Student: A tryptophan sits on a helix near the N terminus of our target, a cysteine protease from Hahella. How does the starting minibinder meet it?

The target: MPVMFDWLAHNILSLRVAGVQNSATAAGGHCTWRFSQVKNPVRSLILTNPESSGGICEMLAAKWLEVHANAEKYARSGEATSLAGWISRTGGDIDPNKVRQIMQMFIIGSTMKSGALVGQPGSGREDQTYATERWLQSKGVTRRKHSSSGPSWFKGMSRGSTGERGGRRRDFSAEIGRAITSSAKSYKMIGIAGPNFAHAVAAWSDTDVTFFDPNFGEFWFPTTNAFQGWFPRFWHLAGYGTPAIGLSDSYETMEYGAVA

The starting binder: MSFEFKPTKEEQKELEKLVKKLRKALREKSPKISKDYEEIVEILEKHGPDASGMFGKDATQEEKEKYIAHILDMLEEALEVVKEKE

This is the structural model for those sequences.
């Protein structure tokens, strides 16, 4: 992906950050952490390396899951119990060394080949998803379920039939909002694909919902109904339905539990 | 590098003109589309990263057209958002 394209995407998203972060209160929720990978200092770091210039969203979402799912265990050992706590220095500023760790994990995951995939060139989203699952499993975060929003042809068509996708853009916002809240006491990672972008978000759902989008921060809602009411508006405000940065091809849901 | 996209009003007008020119070139499948695209690159490089090597040297005309169309989608939205904030 050329760095110019990623730079334009970061600018579009960065201009939307405040509007998205302010949107939760009208729906009865709250932006609990004003974080964005498309704002400095994270943006500057991501753009310095072409291999991470498109963002590091899958590893940020995975780190969020890892820390939050292990929060009770980590509290007992004096470790950070939230992504915000892990990535920040004393005083609250983002620690650039932690961002570089995430960037390194993201880059390694995108280029690493599994021994089980001998003879296959390792790159792209599928290789990264495999590496991310292995890493989460190594931290005790084991997947309960995996589902996809569309037939296998969606993935094949996004790579080989791009001219046809432009006429049938789908709005997944309500479906994804329901997928996040589909089961109590669960963590979710959602991988989302569009014609030119891929993105990842993470969430916890029980009575309440905590939702993390690496572009826009962390949000809390007191009920699943409040979250589901908010999520389509969030999607619109984020620009995820637009031609420029749209996420209209497919999504995948991975479900996990808390670590005891 | 924190290259913010903050084009001047003059640059915004010039970019809008160039976007229209390139959209027309795309519809007409102009063989000169890469040359027309370089005019936009000159303005963007004042605000952002070096765009040299945006095409692989083996890129087909169709691959170039698809890439340019996508950049135009991005640039059009970026210009709209900048105007809304001003």
């Amino acid at each position: 992906m050329p760095v110019m394209f990623d730079w334009l995407a970061h600018n579009i998203l960065s201009l939307r950050v405040a509007g998205v972060q302010n949107s939760a209160t009208a729906a009865g929720g709250h932006c609990t952490w004003r974080f964005s990978q498309v704002k400095n200092p994270v943006r500057s770091l991501i753009l310095t390396n072409p291999e991470s210039s498109g963002g590091i969203c899958e590893m940020l979402a995975a780190k969020w899951l890892e820390v939050h799912a292990n929060a009770e265990k980590y509290a007992r050992s004096g470790e950070a119990t939230s992504l915000a706590g892990w990535i920040s220095r004393t005083g609250g500023d983002i620690d650039p060394n932690k961002v570089r760790q995430i960037m390194q994990m993201f880059i390694i995951g995108s280029t690493m080949k599994s021994g089980a995939l001998v003879g296959q060139p390792g790159s792209g989203r599928e290789d990264q998803t495999y590496a991310t699952e292995r890493w989460l499993q190594s931290k005790g975060v084991t997947r309960r379920k995996h589902s996809s929003s569309g037939p296998s042809w969606f993935k094949g068509m996004s790579r080989g039939s791009t001219g046809e996708r432009g006429g049938r853009r789908r709005d997944f916002s309500a479906e994804i909002g329901r997928a996040i809240t589909s089961s109590a006491k669960s963590y979710k990672m959602i991988g989302i694909a569009g014609p030119n972008f891929a993105h990842a978000v993470a969430a916890w759902s029980d009575t309440d919902v905590t939702f993390f989008d690496p572009n826009f921060g962390e949000f809390w809602f007191p009920t699943t109904n409040a979250f589901q009411g908010w999520f389509p508006r969030f999607w619109h405000l984020a620009g995820y339905g637009t031609p420029a940065i749209g996420l209209s091809d497919s999504y995948e849901t991975m479900e996990y539990g808390a670590v005891a | 590098m924190s290259f913010e996209f903050k084009p001047t009003k003059e640059e915004q007008k010039e970019l809008e003109k160039l976007v229209k020119k390139l959209r027309k070139a795309l519809r007409e499948k102009s063989p000169k589309i890469s040359k027309d695209y370089e005019e936009i690159v000159e303005i963007l490089e004042k605000h952002g990263p070096d765009a040299s090597g945006m095409f692989g040297k083996d890129a087909t005309q169709e691959e170039k057209e698809k890439y340019i169309a996508h950049i135009l989608d991005m640039l059009e939205e970026a210009l709209e958002v900048v105007k809304e904030k001003e």

Tutor: That is target W7, and the binder's F3, F5, L44, H47 and P49 gather around it. Binder helix 3 covers a neighbouring, mostly hydrophobic strip that includes target F5, L8, I12 and L15. All structures and binding changes here are computed predictions, not experimental observations.

Student: Call the best design so far the baseline, and compare each binder mutation with it. What happens in the trial of M74W?

Tutor: It is predicted to weaken binding. M74, on helix 3, nestles among target F5, L8, A9, I12 and A244. The variant has no reliable modelled placement, but a rigid indole is probably a poor fit where a flexible chain sits. Methionine stays.

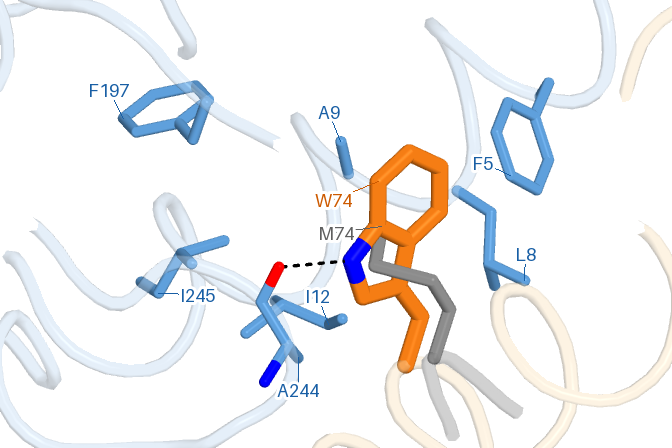
M74W is shown with target F5, L8, A9, I12 and A244, the old side chain in gray, the new in orange and target residues in blue. These views use one predicted model apiece and draw its polar contacts as dashes; the text goes by what most predictions agree on, which may be fewer bonds.

Student: What about M54V?

Tutor: Predicted affinity is about the same, so the baseline stands. This loop methionine rests against target M4. Where the valine variant sits is uncertain, so contacts cannot explain why it is tolerated.

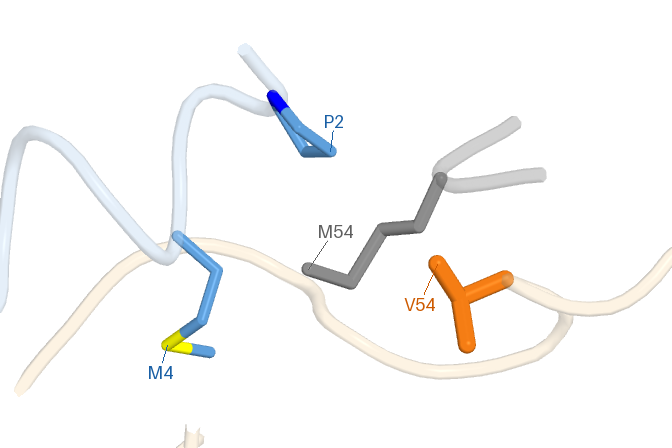
M54V appears beside target P2 and M4.

Student: And Y67K, on helix 3?

Tutor: That is predicted to strengthen binding, and K67 joins the baseline. The tyrosine lies against target P2, whereas the lysine only grazes target F5 and R159. Such light contacts do not account for the gain.

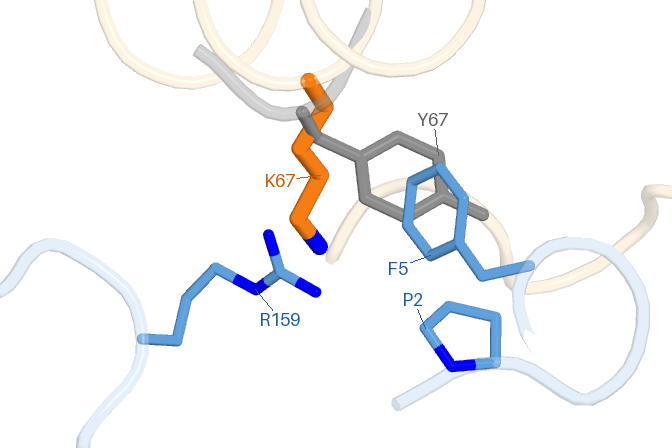
Y67K is drawn with target P2, F5 and R159.

Student: How do E4K and E77R fare together?

Tutor: Predicted affinity is far lower, and neither is kept. Loop residue E4 only brushes target W7, N11 and R43. E77, on helix 3, forms a salt bridge with target R16 and a hydrogen bond to target T242, while touching I12 and A244. The variant cannot be placed with confidence. An arginine facing R16 would plausibly be repelled, though this trial does not separate the mutations.

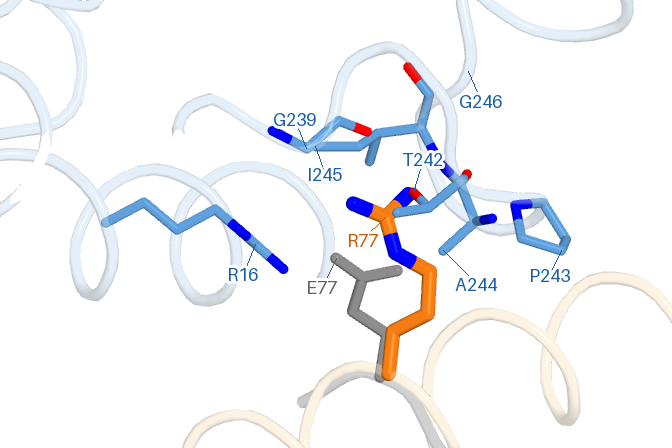
E77R is shown near target R16, T242 and A244, with the variant laid onto the earlier design's pose.

Student: What does pairing L44K with K85R do?

Tutor: By the model, that variant is far less likely to bind, so both are dropped. L44, on helix 2, leans on target M4, while K85, on helix 3, hardly reaches target L15. There is no dependable structure for the variant. A charge beside the nonpolar M4 may be costly, but either mutation could contribute.

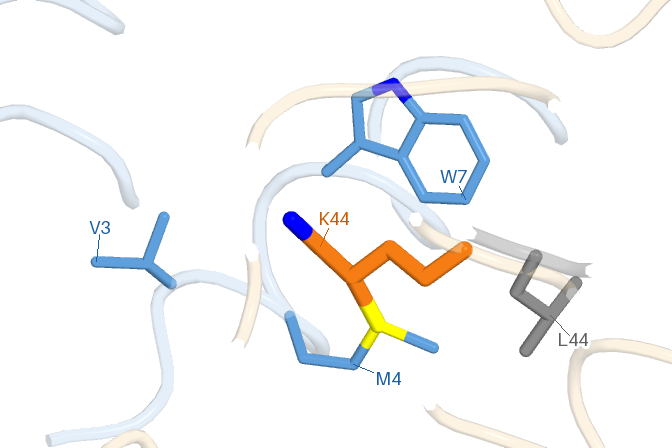
L44K appears with target V3, M4 and W7.

Student: And L44Y alone?

Tutor: It is predicted to diminish binding sharply, and leucine stays. Again the new contacts are unresolved. Tyrosine is bulkier and has a polar tip, so I infer that the spot beside target M4 suits a compact nonpolar side chain, which would also fit the lysine trial.

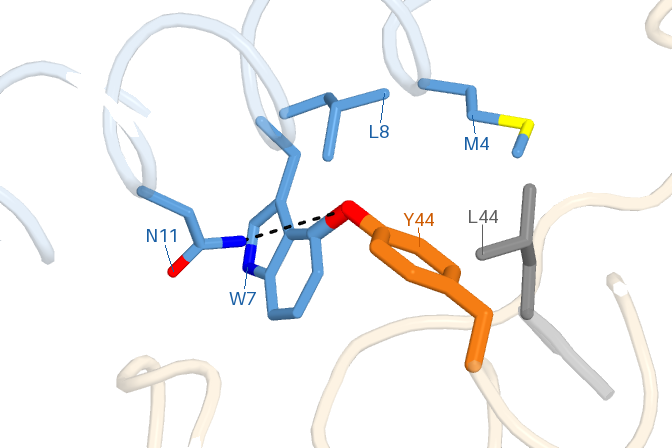
L44Y is drawn beside target M4, W7, L8 and N11.

Student: What comes of M74Q?

Tutor: Predicted affinity is lower, so the baseline keeps M74. Glutamine still touches target F5, L8 and A244, trades A9 for I12, and hydrogen-bonds to the backbone of target F5. Neighbouring contacts shift too, with binder H70 losing its hydrogen bond to the backbone of target A244. The new bond probably fails to repay the burial of a polar amide. Taken with M74W, this suggests that both shape and hydrophobicity matter here.

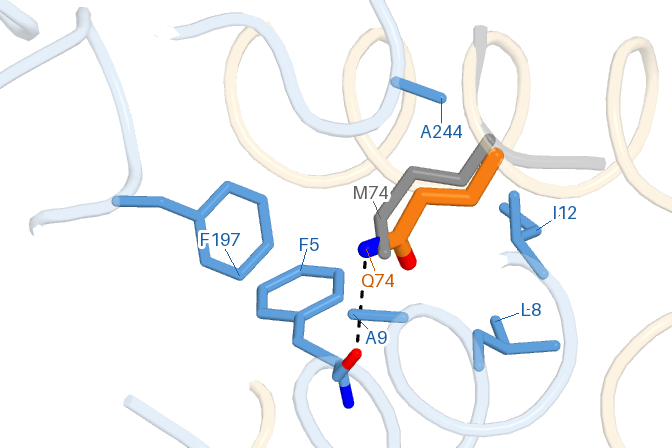
M74Q is shown among target F5, L8, A9, I12 and A244.

Student: How does I71M compare?

Tutor: It is predicted to boost binding and is carried forward. Both side chains meet target F5 from helix 3, and binder M54 loses its contact with target M4. Unbranched methionine may settle against the ring more comfortably, but the contacts alone do not show why it helps.

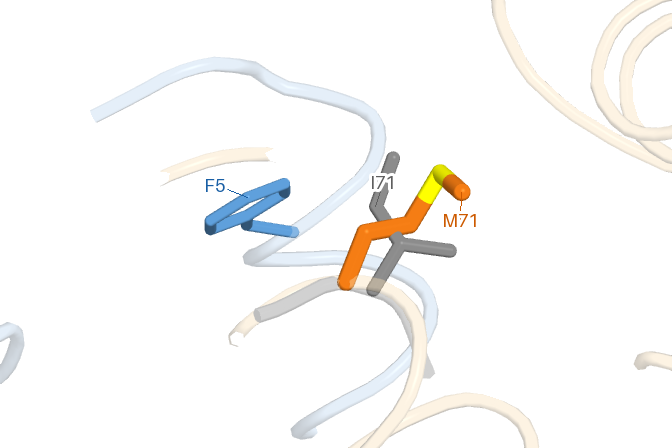
I71M appears next to target F5.

Student: What about M1S, at the binder's N terminus?

Tutor: Predicted binding is essentially unchanged. Neither side chain holds a lasting contact with the target, and the baseline retains methionine.

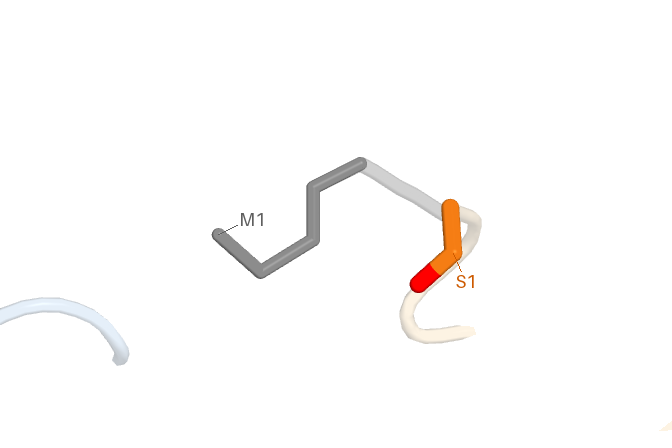
M1S is shown with the old binder laid onto the new pose and no target residue close enough to draw.

Student: And the trial of D73P?

Tutor: The mutation is predicted to weaken binding greatly and is discarded. D73 touches target P243, and proline reaches both P243 and A244, but binder H70 comes away from target F5 and F197. Proline lacks the backbone NH that a helix needs for hydrogen bonding, so it probably distorts helix 3, whatever contacts it adds.

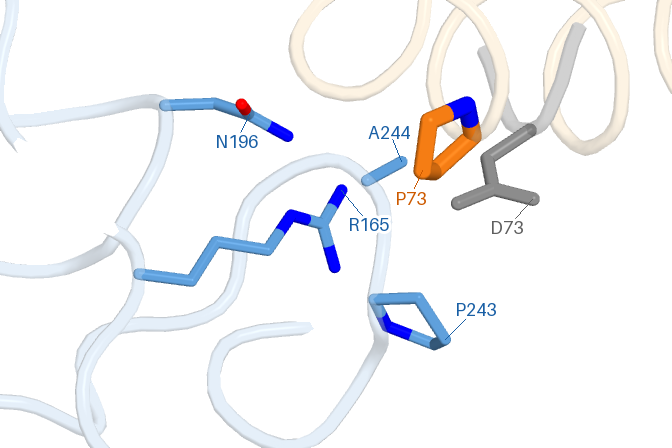
D73P is drawn with target R165, N196, P243 and A244.

Student: Further along that helix, what does V81L do?

Tutor: Predicted affinity is far higher, making this the new baseline. Valine reaches only target L15, while leucine spans target I12, L15 and R16. Binder M74 also picks up target I12, although binder H70 gives up a hydrogen bond to target N196. The longer side chain seems to fill out this end of the hydrophobic strip, and leucine generally suits a helix better than valine does.

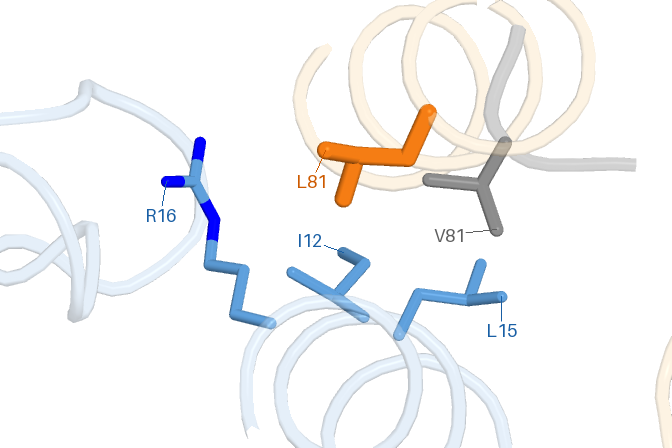
V81L appears with target I12, L15 and R16.

Student: Suppose M54V is combined with L81D?

Tutor: That pair is predicted to diminish binding severely, and the baseline stands. V54 preserves the contacts that M54 now makes with target P2 and F5. D81 still touches target L15 and forms a salt bridge with R16, but loses I12, while binder M74 loses target F197. Since M54V alone is neutral on an earlier baseline, aspartate is the likelier cause. A salt bridge apparently cannot replace nonpolar packing here.

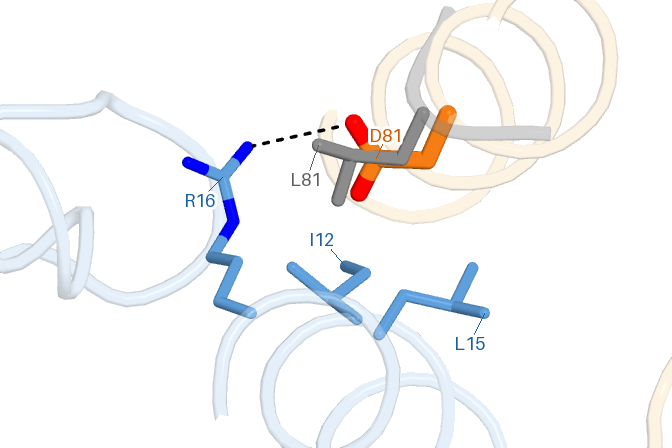
L81D is shown beside target I12, L15 and R16.

Student: How does M1S behave on the present baseline?

Tutor: It leaves predicted affinity about level and is not adopted. Methionine skims target S44, and serine skims target W7 and L47. Both contacts are presumably too faint to matter.

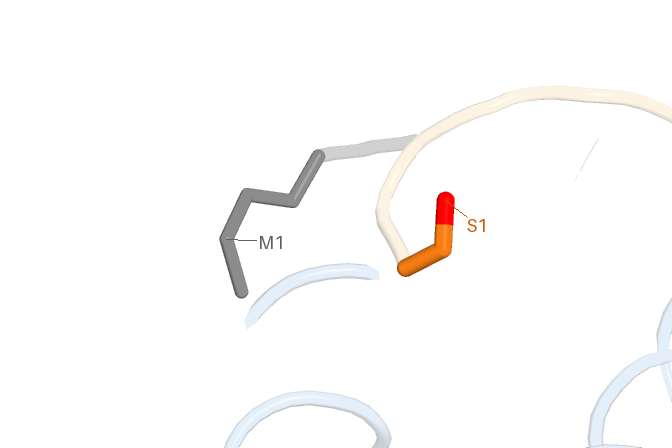
M1S is drawn with the old binder overlaid on the new pose, without any target residue near enough to include.

Student: What about D50N with A78L?

Tutor: The design is more likely to bind, by the model, and both enter the baseline. Loop residue D50 scarcely meets target M4, whereas N50 rests on target M1 and makes backbone-to-backbone hydrogen bonds with target P2 and M4. On helix 3, A78 only brushes target I12 and L15, while L78 sits against N11 and I12. Binder F3 also gains a backbone hydrogen bond to target N11, though binder P49 and M54 lose target V3 and P2, respectively. A better seated loop, fuller helix packing or both could be responsible.

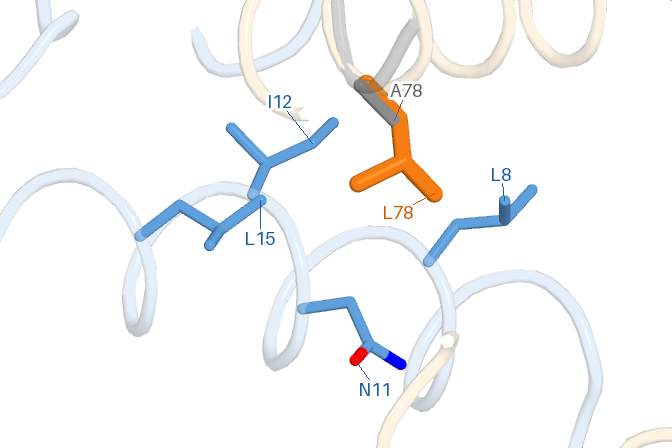
A78L appears among target L8, N11, I12 and L15.

Student: And F5T in the binder's N-terminal loop?

Tutor: It is predicted to weaken binding, so phenylalanine stays. Binder F5 lies against target W7 and N11, with a backbone hydrogen bond to N11, while threonine merely grazes W7. Backbone hydrogen bonds also disappear from binder S2 to target R43 and from binder F3 to target W7 and N11. The ring seems to hold this whole stretch in place.

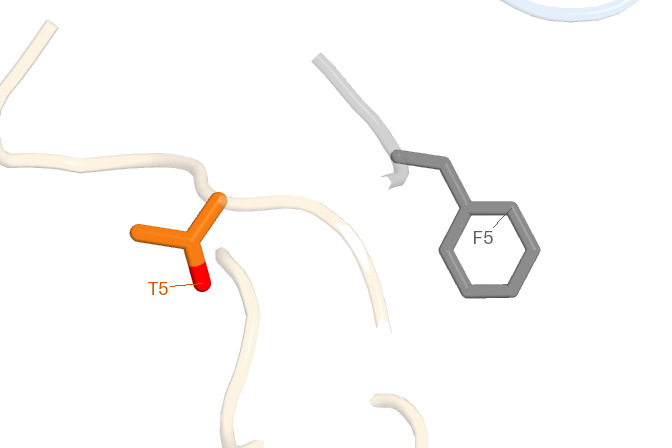
F5T is shown with the old binder superimposed on the new pose and no target residue within drawing range.

Student: Which design ranks highest overall?

Tutor: The one carrying D50N, Y67K, I71M, A78L and V81L. Its predicted affinity is far higher than the starting design's, and its interface is modelled with confidence.

Its sequence: MSFEFKPTKEEQKELEKLVKKLRKALREKSPKISKDYEEIVEILEKHGPNASGMFGKDATQEEKEKKIAHMLDMLEELLELVKEKE

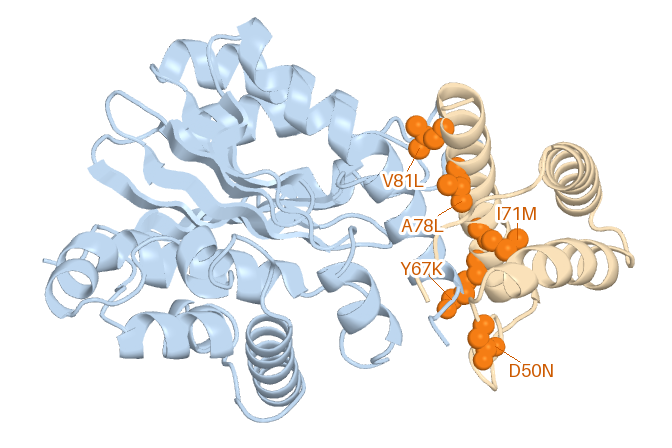
The whole final complex is shown with the target in pale blue, the binder in pale orange and side chains that differ from the start as orange spheres.

Student: So what does this target want from a binder?

Tutor: The predictions favor a helix that lays nonpolar side chains along target F5, L8, I12 and L15: methionine at binder positions 71 and 74, and especially leucine at 81. They favor L78 and N50 as a pair, and lysine over tyrosine at 67 for unclear reasons. At the strip's edge, binder E77 complements target R16 and T242. Around target W7 and M4, they favor an aromatic ring at binder position 5, which appears to support the loop's backbone hydrogen bonds, and leucine at 44. Binder positions 1 and 54 tolerate the substitutions tried.

The predictions argue against bulky or polar replacements at 44 and 74, threonine at 5 and proline within helix 3. Judging from paired mutations, a positive charge at 77 and a negative one at 81 are also best avoided.